Scientist: The target is a PqqD family protein from Streptomyces.

Target sequence: MSSIGWCRHFSDPALEVAVRVRPTPGVVAAAVDADGCLELRADYVAGSGRFRCGPVGTAMWIVLRRHDGDAGIAADTLAKLWNTAPENARADLDIWVEEMRDAGLLCVQPAP

Starting minibinder: NNEIAKEIIEKIKKMMSILMSAYRKVKREIRKLKKKGKENSEEYKELQKKLKKIEQIMSKKFFSYMLIIIKKLQ

This is the structural model for those sequences.
Amino acid sequence: MSSIGWCRHFSDPALEVAVRVRPTPGVVAAAVDADGCLELRADYVAGSGRFRCGPVGTAMWIVLRRHDGDAGIAADTLAKLWNTAPENARADLDIWVEEMRDAGLLCVQPAP
Amino acid sequence: NNEIAKEIIEKIKKMMSILMSAYRKVKREIRKLKKKGKENSEEYKELQKKLKKIEQIMSKKFFSYMLIIIKKLQ
């Protein structure tokens, strides 16, 4: 019997080409507010079910979703957008993804 | 005016790089404190306030400029 947690237990962040970072099922993006910040809603997550991204997190969400969860491509895009070293952009993204996973808003999946 | 637009874009990129560096330093200190279980400490609360200030600057100075740049990528 396979272990539970296909979103968490079968993913390996060190194998970036083998994984995708996608919203946890039930998480949807709401409208962007006046400050340009995205609000996420998670109807089945216990607690408030609403999370607001700062401007950096909003850019990361948009770019990550645009590239279907490919963290490598997303980090390269963010590096160009922010004029920052690629390794710094990737580290920034990894920390944000860790926070979003801890909040139950993203999961890391094996690539098909 | 191509040269003026390029100069403005380069200044925005430089300012963005500076703000991202400050954001990164604060974010990493917050992560260190969280891993130590110090989320209720005054140091953590002060860093969260600093992060919000950096984000406010980004939202006010750069989100409208970034939207202009994103439109020009088309």
């Amino acid at each position: 019997m396979s272990s539970i947690g296909w979103c968490r237990h079968f993913s390996d962040p060190a194998l970036e080409v083998a994984v995708r970072v996608r919203p946890t099922p039930g998480v949807v993006a709401a409208a962007v507010d006046a400050d340009g910040c995205l609000e996420l809603r998670a109807d089945y997550v216990a607690g408030s079910g609403r999370f607001r991204c700062g401007p950096v997190g909003t850019a990361m969400w948009i770019v990550l979703r645009r590239h279907d969860g490919d963290a490598g491509i997303a980090a390269d895009t963010l590096a160009k957008l922010w004029n920052t070293a690629p390794e710094n952009a990737r580290a920034d993204l990894d920390i944000w993804v860790e926070e979003m996973r801890d909040a139950g808003l993203l999961c890391v999946q094996p690539a098909p | 005016n191509n040269e003026i637009a390029k100069e403005i874009i380069e200044k925005i990129k430089k300012m963005m790089s500076i703000l991202m560096s400050a954001y990164r330093k604060v974010k990493r200190e917050i992560r260190k404190l969280k891993k130590k279980g110090k989320e209720n400490s005054e140091e953590y609360k002060e860093l969260q306030k600093k992060l919000k200030k950096i984000e406010q600057i980004m939202s006010k100075k750069f989100f409208s400029y970034m939207l202009i740049i994103i439109k020009k990528l088309q």

All structures and binding effects discussed here are inferred by computation, not measured.

The first trial is Y23L, in the binder's first helix. What happens?

Colleague: It underperforms in silico. Tyr23 rests against the target's Val56, while leucine finds no lasting contact and the binder shifts. The binder's Met66 and Ile70 gain contacts around target Pro55, but its Met16, Arg24 and Arg28 lose interactions. Leucine may lack the reach to hold the original arrangement.

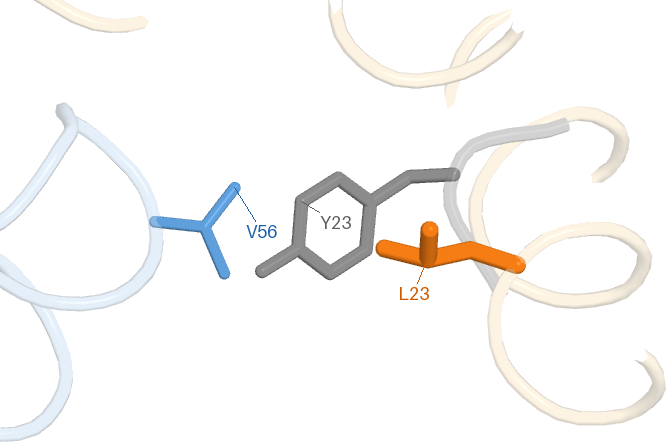
Y23L beside target Val56, with the old side chain gray, the new one orange and target residues blue. Dashes in these pictures mark polar contacts in a single prediction; the text goes by what most predictions agree on, which may be fewer bonds.

Scientist: What about K13R, earlier in that helix?

Colleague: The prediction is essentially unchanged. Lys13 only grazes the target's Asn83, and arginine hydrogen-bonds to the backbone of target Lys80. That bond brings no evident benefit, so lysine stays.

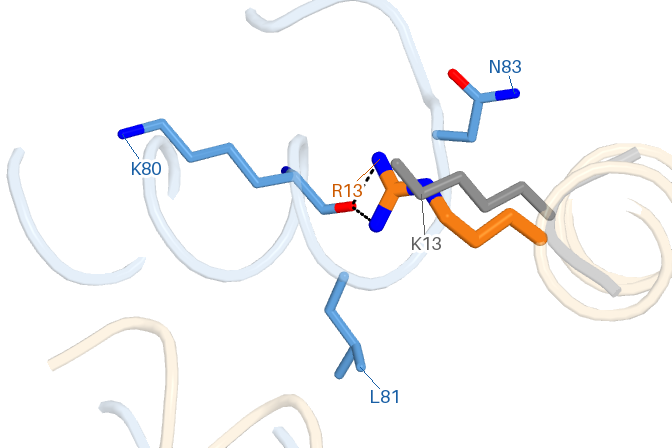
K13R with target Lys80, Leu81 and Asn83.

Scientist: And M20E, also in the first helix?

Colleague: That is a large predicted loss. Met20 lies against the target's Val56 and Trp82, whereas the glutamate variant cannot be placed reliably on the target. Burying a charge against these nonpolar side chains is probably too costly.

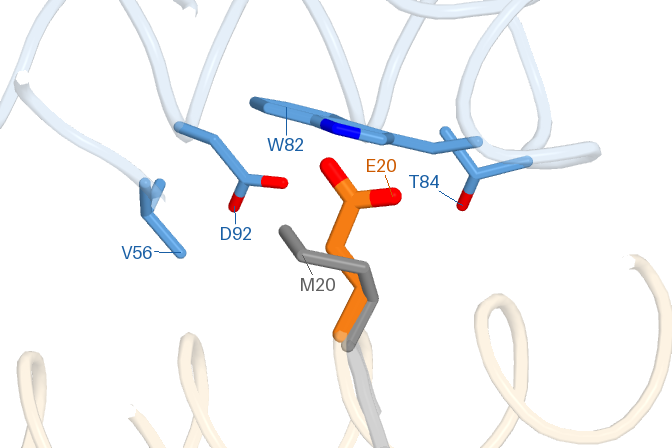
M20E, laid onto the earlier design's pose, with target Val56, Trp82, Thr84 and Asp92.

Scientist: How does M16I fare, one turn back?

Colleague: It is predicted to be tolerated, without a gain. Isoleucine keeps methionine's contact with the target's Trp82, as suits another hydrophobic side chain, and binder Gln74 picks up target Arg66. The working design keeps Met16.

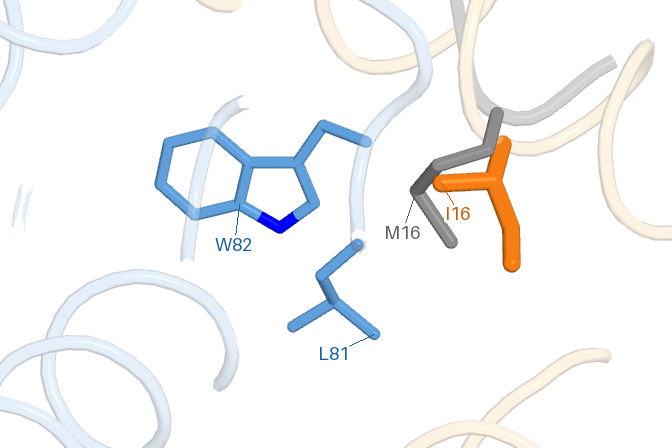
M16I with target Leu81 and Trp82.

Scientist: Back at binder position 23, what does Y23H do?

Colleague: The calculation disfavors it, although histidine still touches the target's Val56. Since leucine also falls short, tyrosine's larger aromatic ring may cover this spot better than either replacement.

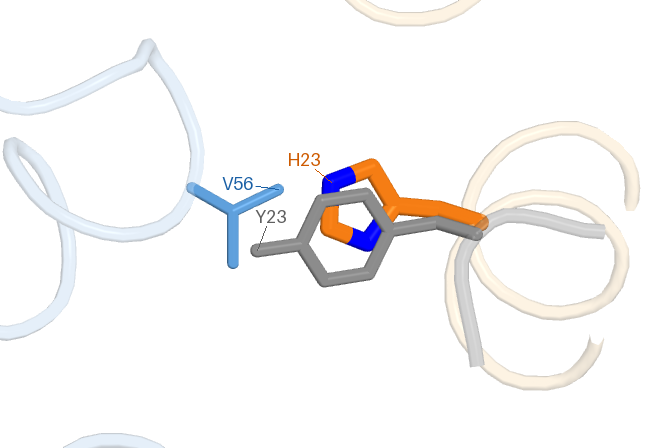
Y23H beside target Val56.

Scientist: What about E55N, in the binder's second helix?

Colleague: It is a predicted gain and joins the working design. Both side chains sit against the target's Pro55, where a smaller, neutral amide may fit more comfortably than a charge. Elsewhere, binder Lys13 gains a backbone hydrogen bond to target Asn83, and binder Phe63 and Gln74 reach target Val32 and Arg66, respectively. Binder Arg28 loses its salt bridge to target Asp92.

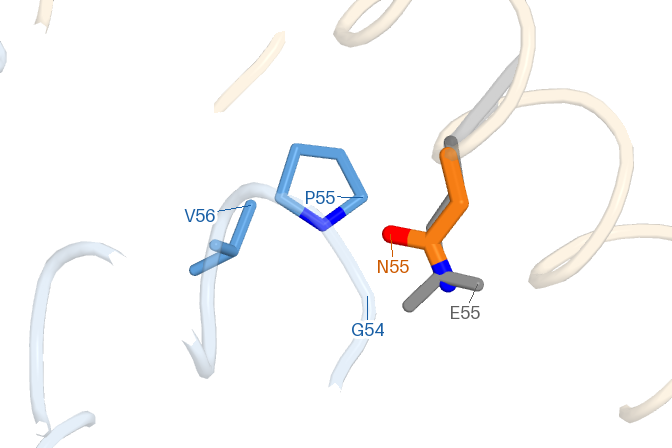
E55N with target Gly54, Pro55 and Val56.

Scientist: With Asn55 in place, how does K27Y do in the first helix?

Colleague: It is predicted to be damaging. Lys27 forms a salt bridge with the target's Glu99, which tyrosine trades for contact with target Ile95. Binder Arg28 regains target Asp92 and Ile95, but apparently that does not compensate.

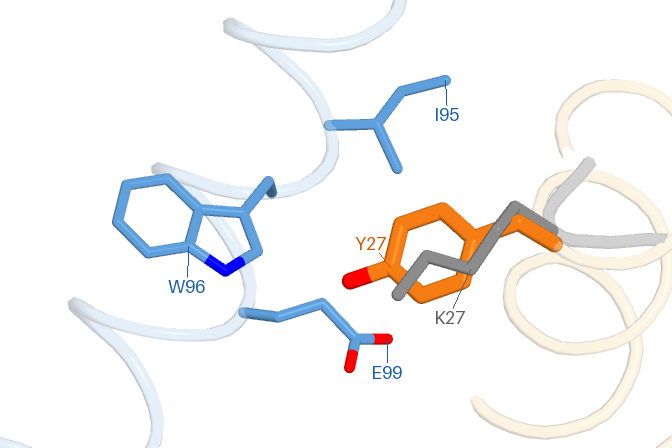
K27Y with target Ile95, Trp96 and Glu99.

Scientist: And R24Q, a turn earlier?

Colleague: The calculation strongly disfavors it. Arg24 hydrogen-bonds to the target's Thr84, lies along its Asn88 and forms a salt bridge with its Asp92. With glutamine, no dependable binding arrangement emerges. A shorter, uncharged side chain probably cannot tie those residues together.

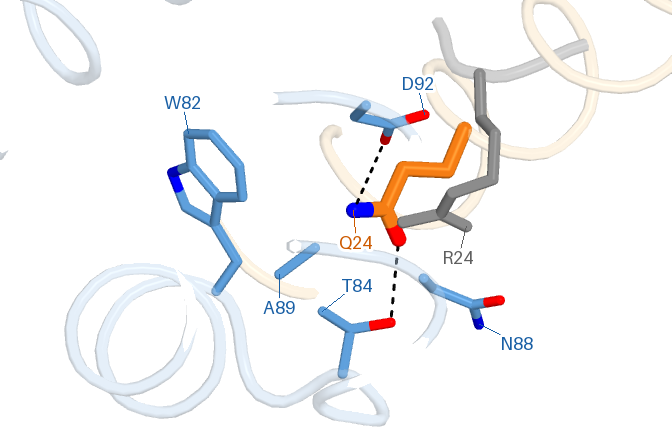
R24Q with target Trp82, Thr84, Asn88 and Asp92.

Scientist: What does K34I do, further along that helix?

Colleague: This mutation underperforms in silico. Neither side chain keeps in touch with the target, though binder Met58 loses its contact with target Val56. The effect may be indirect, and the local contacts do not explain it.

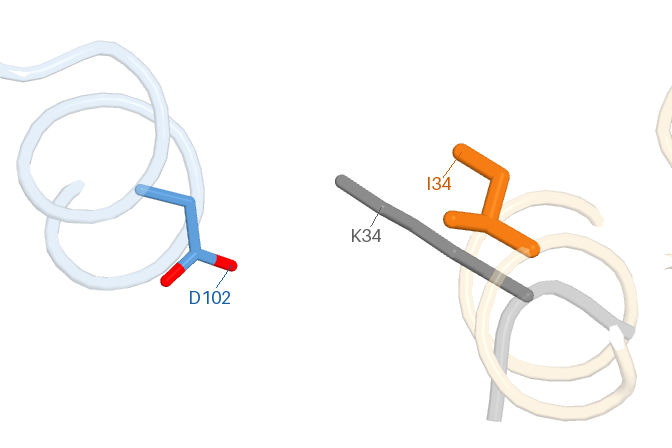
K34I with target Asp102.

Scientist: How about Y65K, in the second helix?

Colleague: The result is a predicted loss. Tyr65 just brushes the target's Leu81, lysine has no persistent partner, and binder Ile70 loses contact with target Val63. The ring may help support this stretch of helix despite touching the target so lightly.

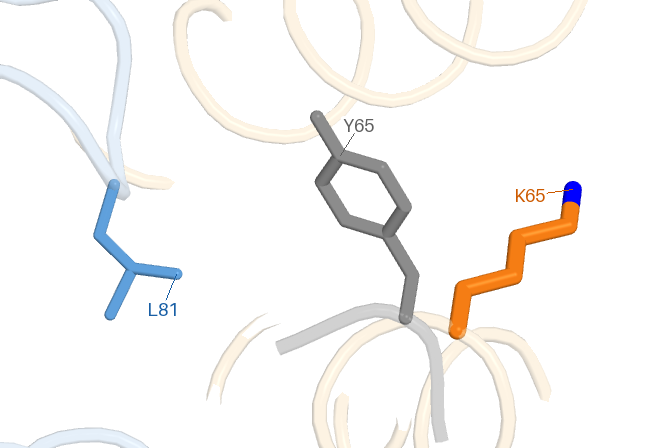
Y65K beside target Leu81.

Scientist: And R31Y, in the first helix?

Colleague: It comes out about level in silico, so Arg31 stays. Arginine lies against the target's Ile95 and forms a salt bridge with its Glu98. Tyrosine touches both and hydrogen-bonds to Glu98 instead. Binder Met20, Lys27 and Arg28 gain contacts while binder Lys13 and Ser17 let go of target Asn83, changes that may offset each other.

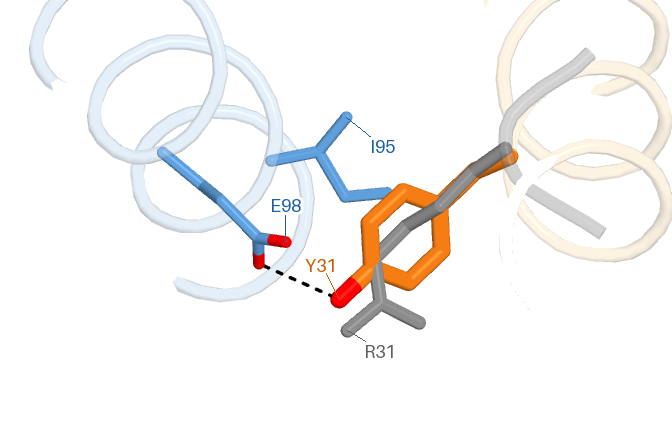
R31Y with target Ile95 and Glu98.

Scientist: What happens with K27R?

Colleague: It is predicted to be severely damaging, even though arginine keeps the salt bridge to the target's Glu99. The contacts offer no explanation. Taken with the tyrosine result, this suggests a preference for lysine itself, beyond its positive charge.

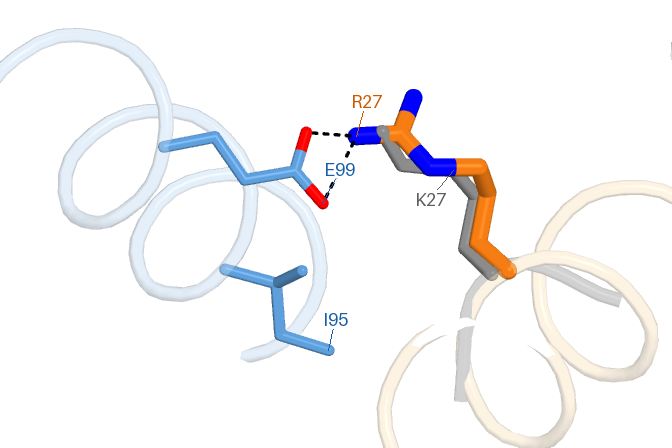
K27R with target Ile95 and Glu99.

Scientist: Returning to binder position 16, how does M16Q fare?

Colleague: It underperforms badly in silico. Glutamine gives up methionine's contact with the target's Trp82, and binder Lys13 and Ser17 lose their hydrogen bonds to target Asn83. Binder Arg28 regains target Asp92 and Ile95, to no avail. Since isoleucine is tolerated here, hydrophobic character seems to be what matters.

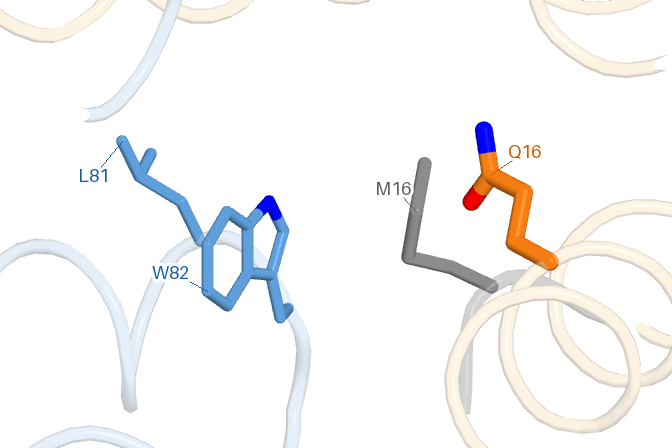
M16Q with target Leu81 and Trp82.

Scientist: What about R28Q, in the same helix?

Colleague: The calculation favors it, and it is carried forward. In the working design, Arg28 only skims the target's Asn88, Ala91, Asp92 and Ile95, and glutamine merely grazes Ile95. No new contact accounts for the gain. Perhaps removing a loosely engaged charge helps on a helix face crowded with positive residues.

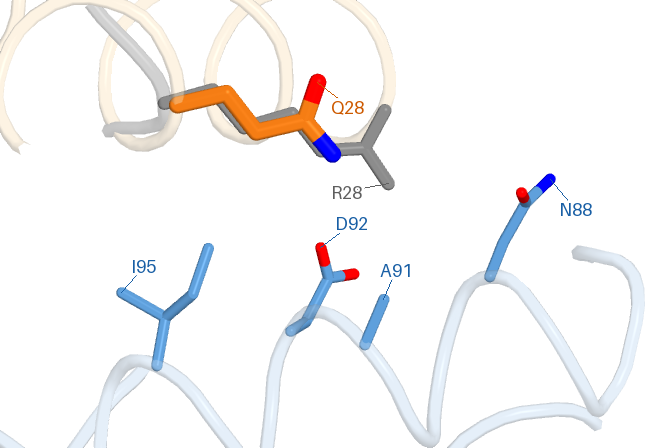
R28Q with target Asn88, Ala91, Asp92 and Ile95.

Scientist: With Gln28 added, what does M58F do in the second helix?

Colleague: It makes little predicted difference. Phenylalanine covers the target's Pro55 and Val56 just as methionine does, so this nonpolar patch appears to accept either shape. Met58 remains.

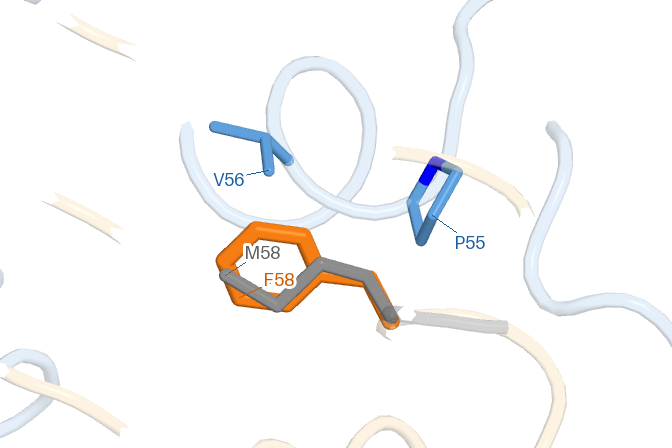
M58F with target Pro55 and Val56.

Scientist: And F63W, further along that helix?

Colleague: It is predicted to be advantageous and enters the working design. Phe63 meets the target's Val32, Gly36 and Thr58. Tryptophan keeps these and adds target Asp35 and Pro55, although binder Ile70 loses target Val63. The broader ring probably fills the space between the target's loop and helix more completely.

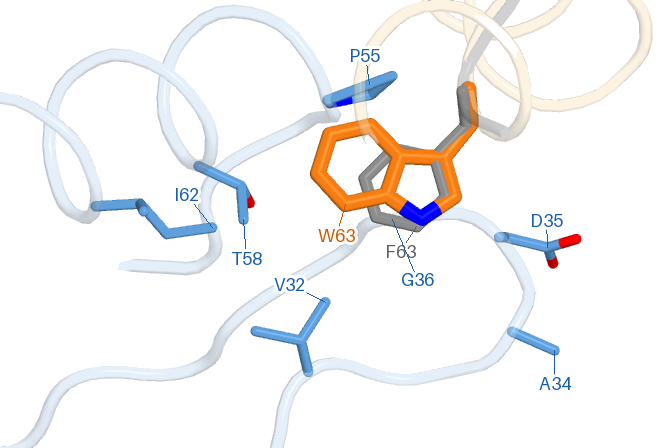
F63W with target Val32, Asp35, Gly36, Pro55 and Thr58.

Scientist: How does L73W do on that background, near the binder's C terminus?

Colleague: The calculation shows no real change, and Leu73 is retained. Leucine nestles against the target's Thr77, Lys80 and Leu81, while tryptophan keeps Thr77 and Leu81 but misses Lys80. Extra bulk seems to offer nothing here.

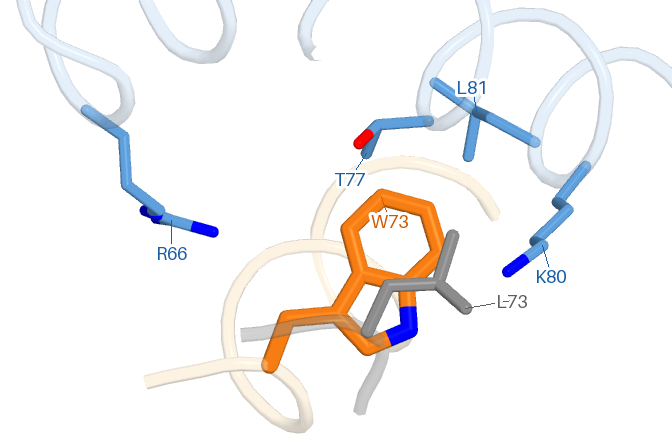
L73W with target Thr77, Lys80 and Leu81.

Scientist: What about R31A, in the first helix?

Colleague: It is predicted to be tolerated, but is not adopted. Alanine gives up arginine's contacts with the target's Ile95 and Glu98, and binder Lys35 also loses its salt bridge to Glu98. With tyrosine neutral here too, these interactions appear to contribute little.

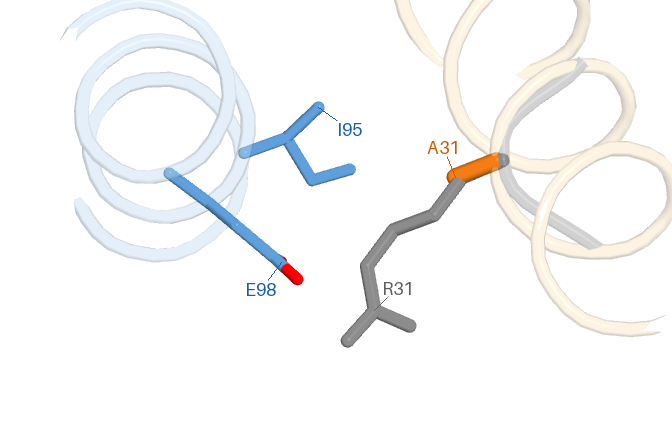
R31A with target Ile95 and Glu98.

Scientist: And K35R, one turn on?

Colleague: There is neither a predicted gain nor a loss. Both side chains form a salt bridge with the target's Glu98, as expected of two long, positive residues. Lys35 stays.

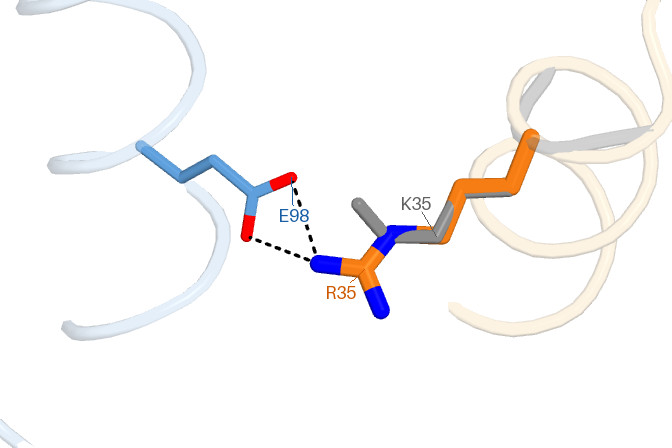
K35R beside target Glu98.

Scientist: Which design is best overall?

Colleague: The one carrying E55N, R28Q and F63W. It far outperforms the starting design in silico, and its interface is predicted with confidence.

Final sequence: NNEIAKEIIEKIKKMMSILMSAYRKVKQEIRKLKKKGKENSEEYKELQKKLKKINQIMSKKFWSYMLIIIKKLQ

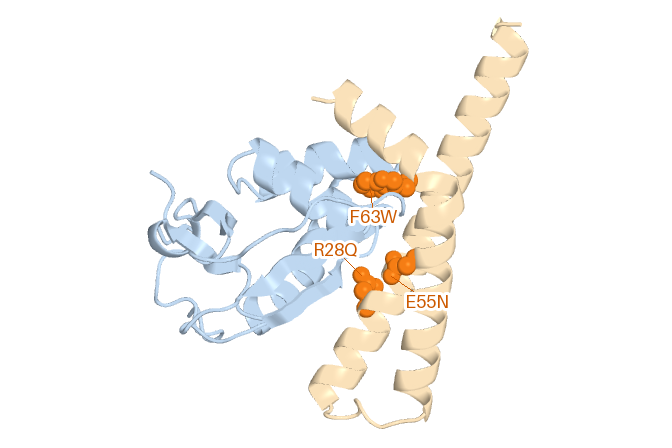
The final complex, with the target pale blue, the binder pale orange and the side chains that differ from the start as orange spheres.

Scientist: So what does this target want from a binder?

Colleague: On the first helix, the predictions favor hydrophobic side chains against the target's Trp82 and Val56: methionine or isoleucine at binder position 16, methionine at 20 and tyrosine at 23. They also favor binder Arg24, linking target Thr84, Asn88 and Asp92, and specifically Lys27 opposite target Glu99. The loosely engaged binder position 28 does better with glutamine than arginine, and the salt bridges to target Glu98 look dispensable.

On the second helix, they favor neutral asparagine at 55 and methionine or phenylalanine at 58, both beside target Pro55, with tryptophan at 63 reaching the loop around target Gly36. Leucine suffices at 73. Binder Met66, Ile69 and Ile70 also meet target Leu81, though no trial varies them.

The changes to avoid, by these predictions, are putting polar or charged groups into the hydrophobic contacts at binder positions 16 and 20, shrinking Tyr23, and replacing Arg24 or Lys27. Binder Lys34 and Tyr65 also seem worth keeping, despite having little direct contact with the target.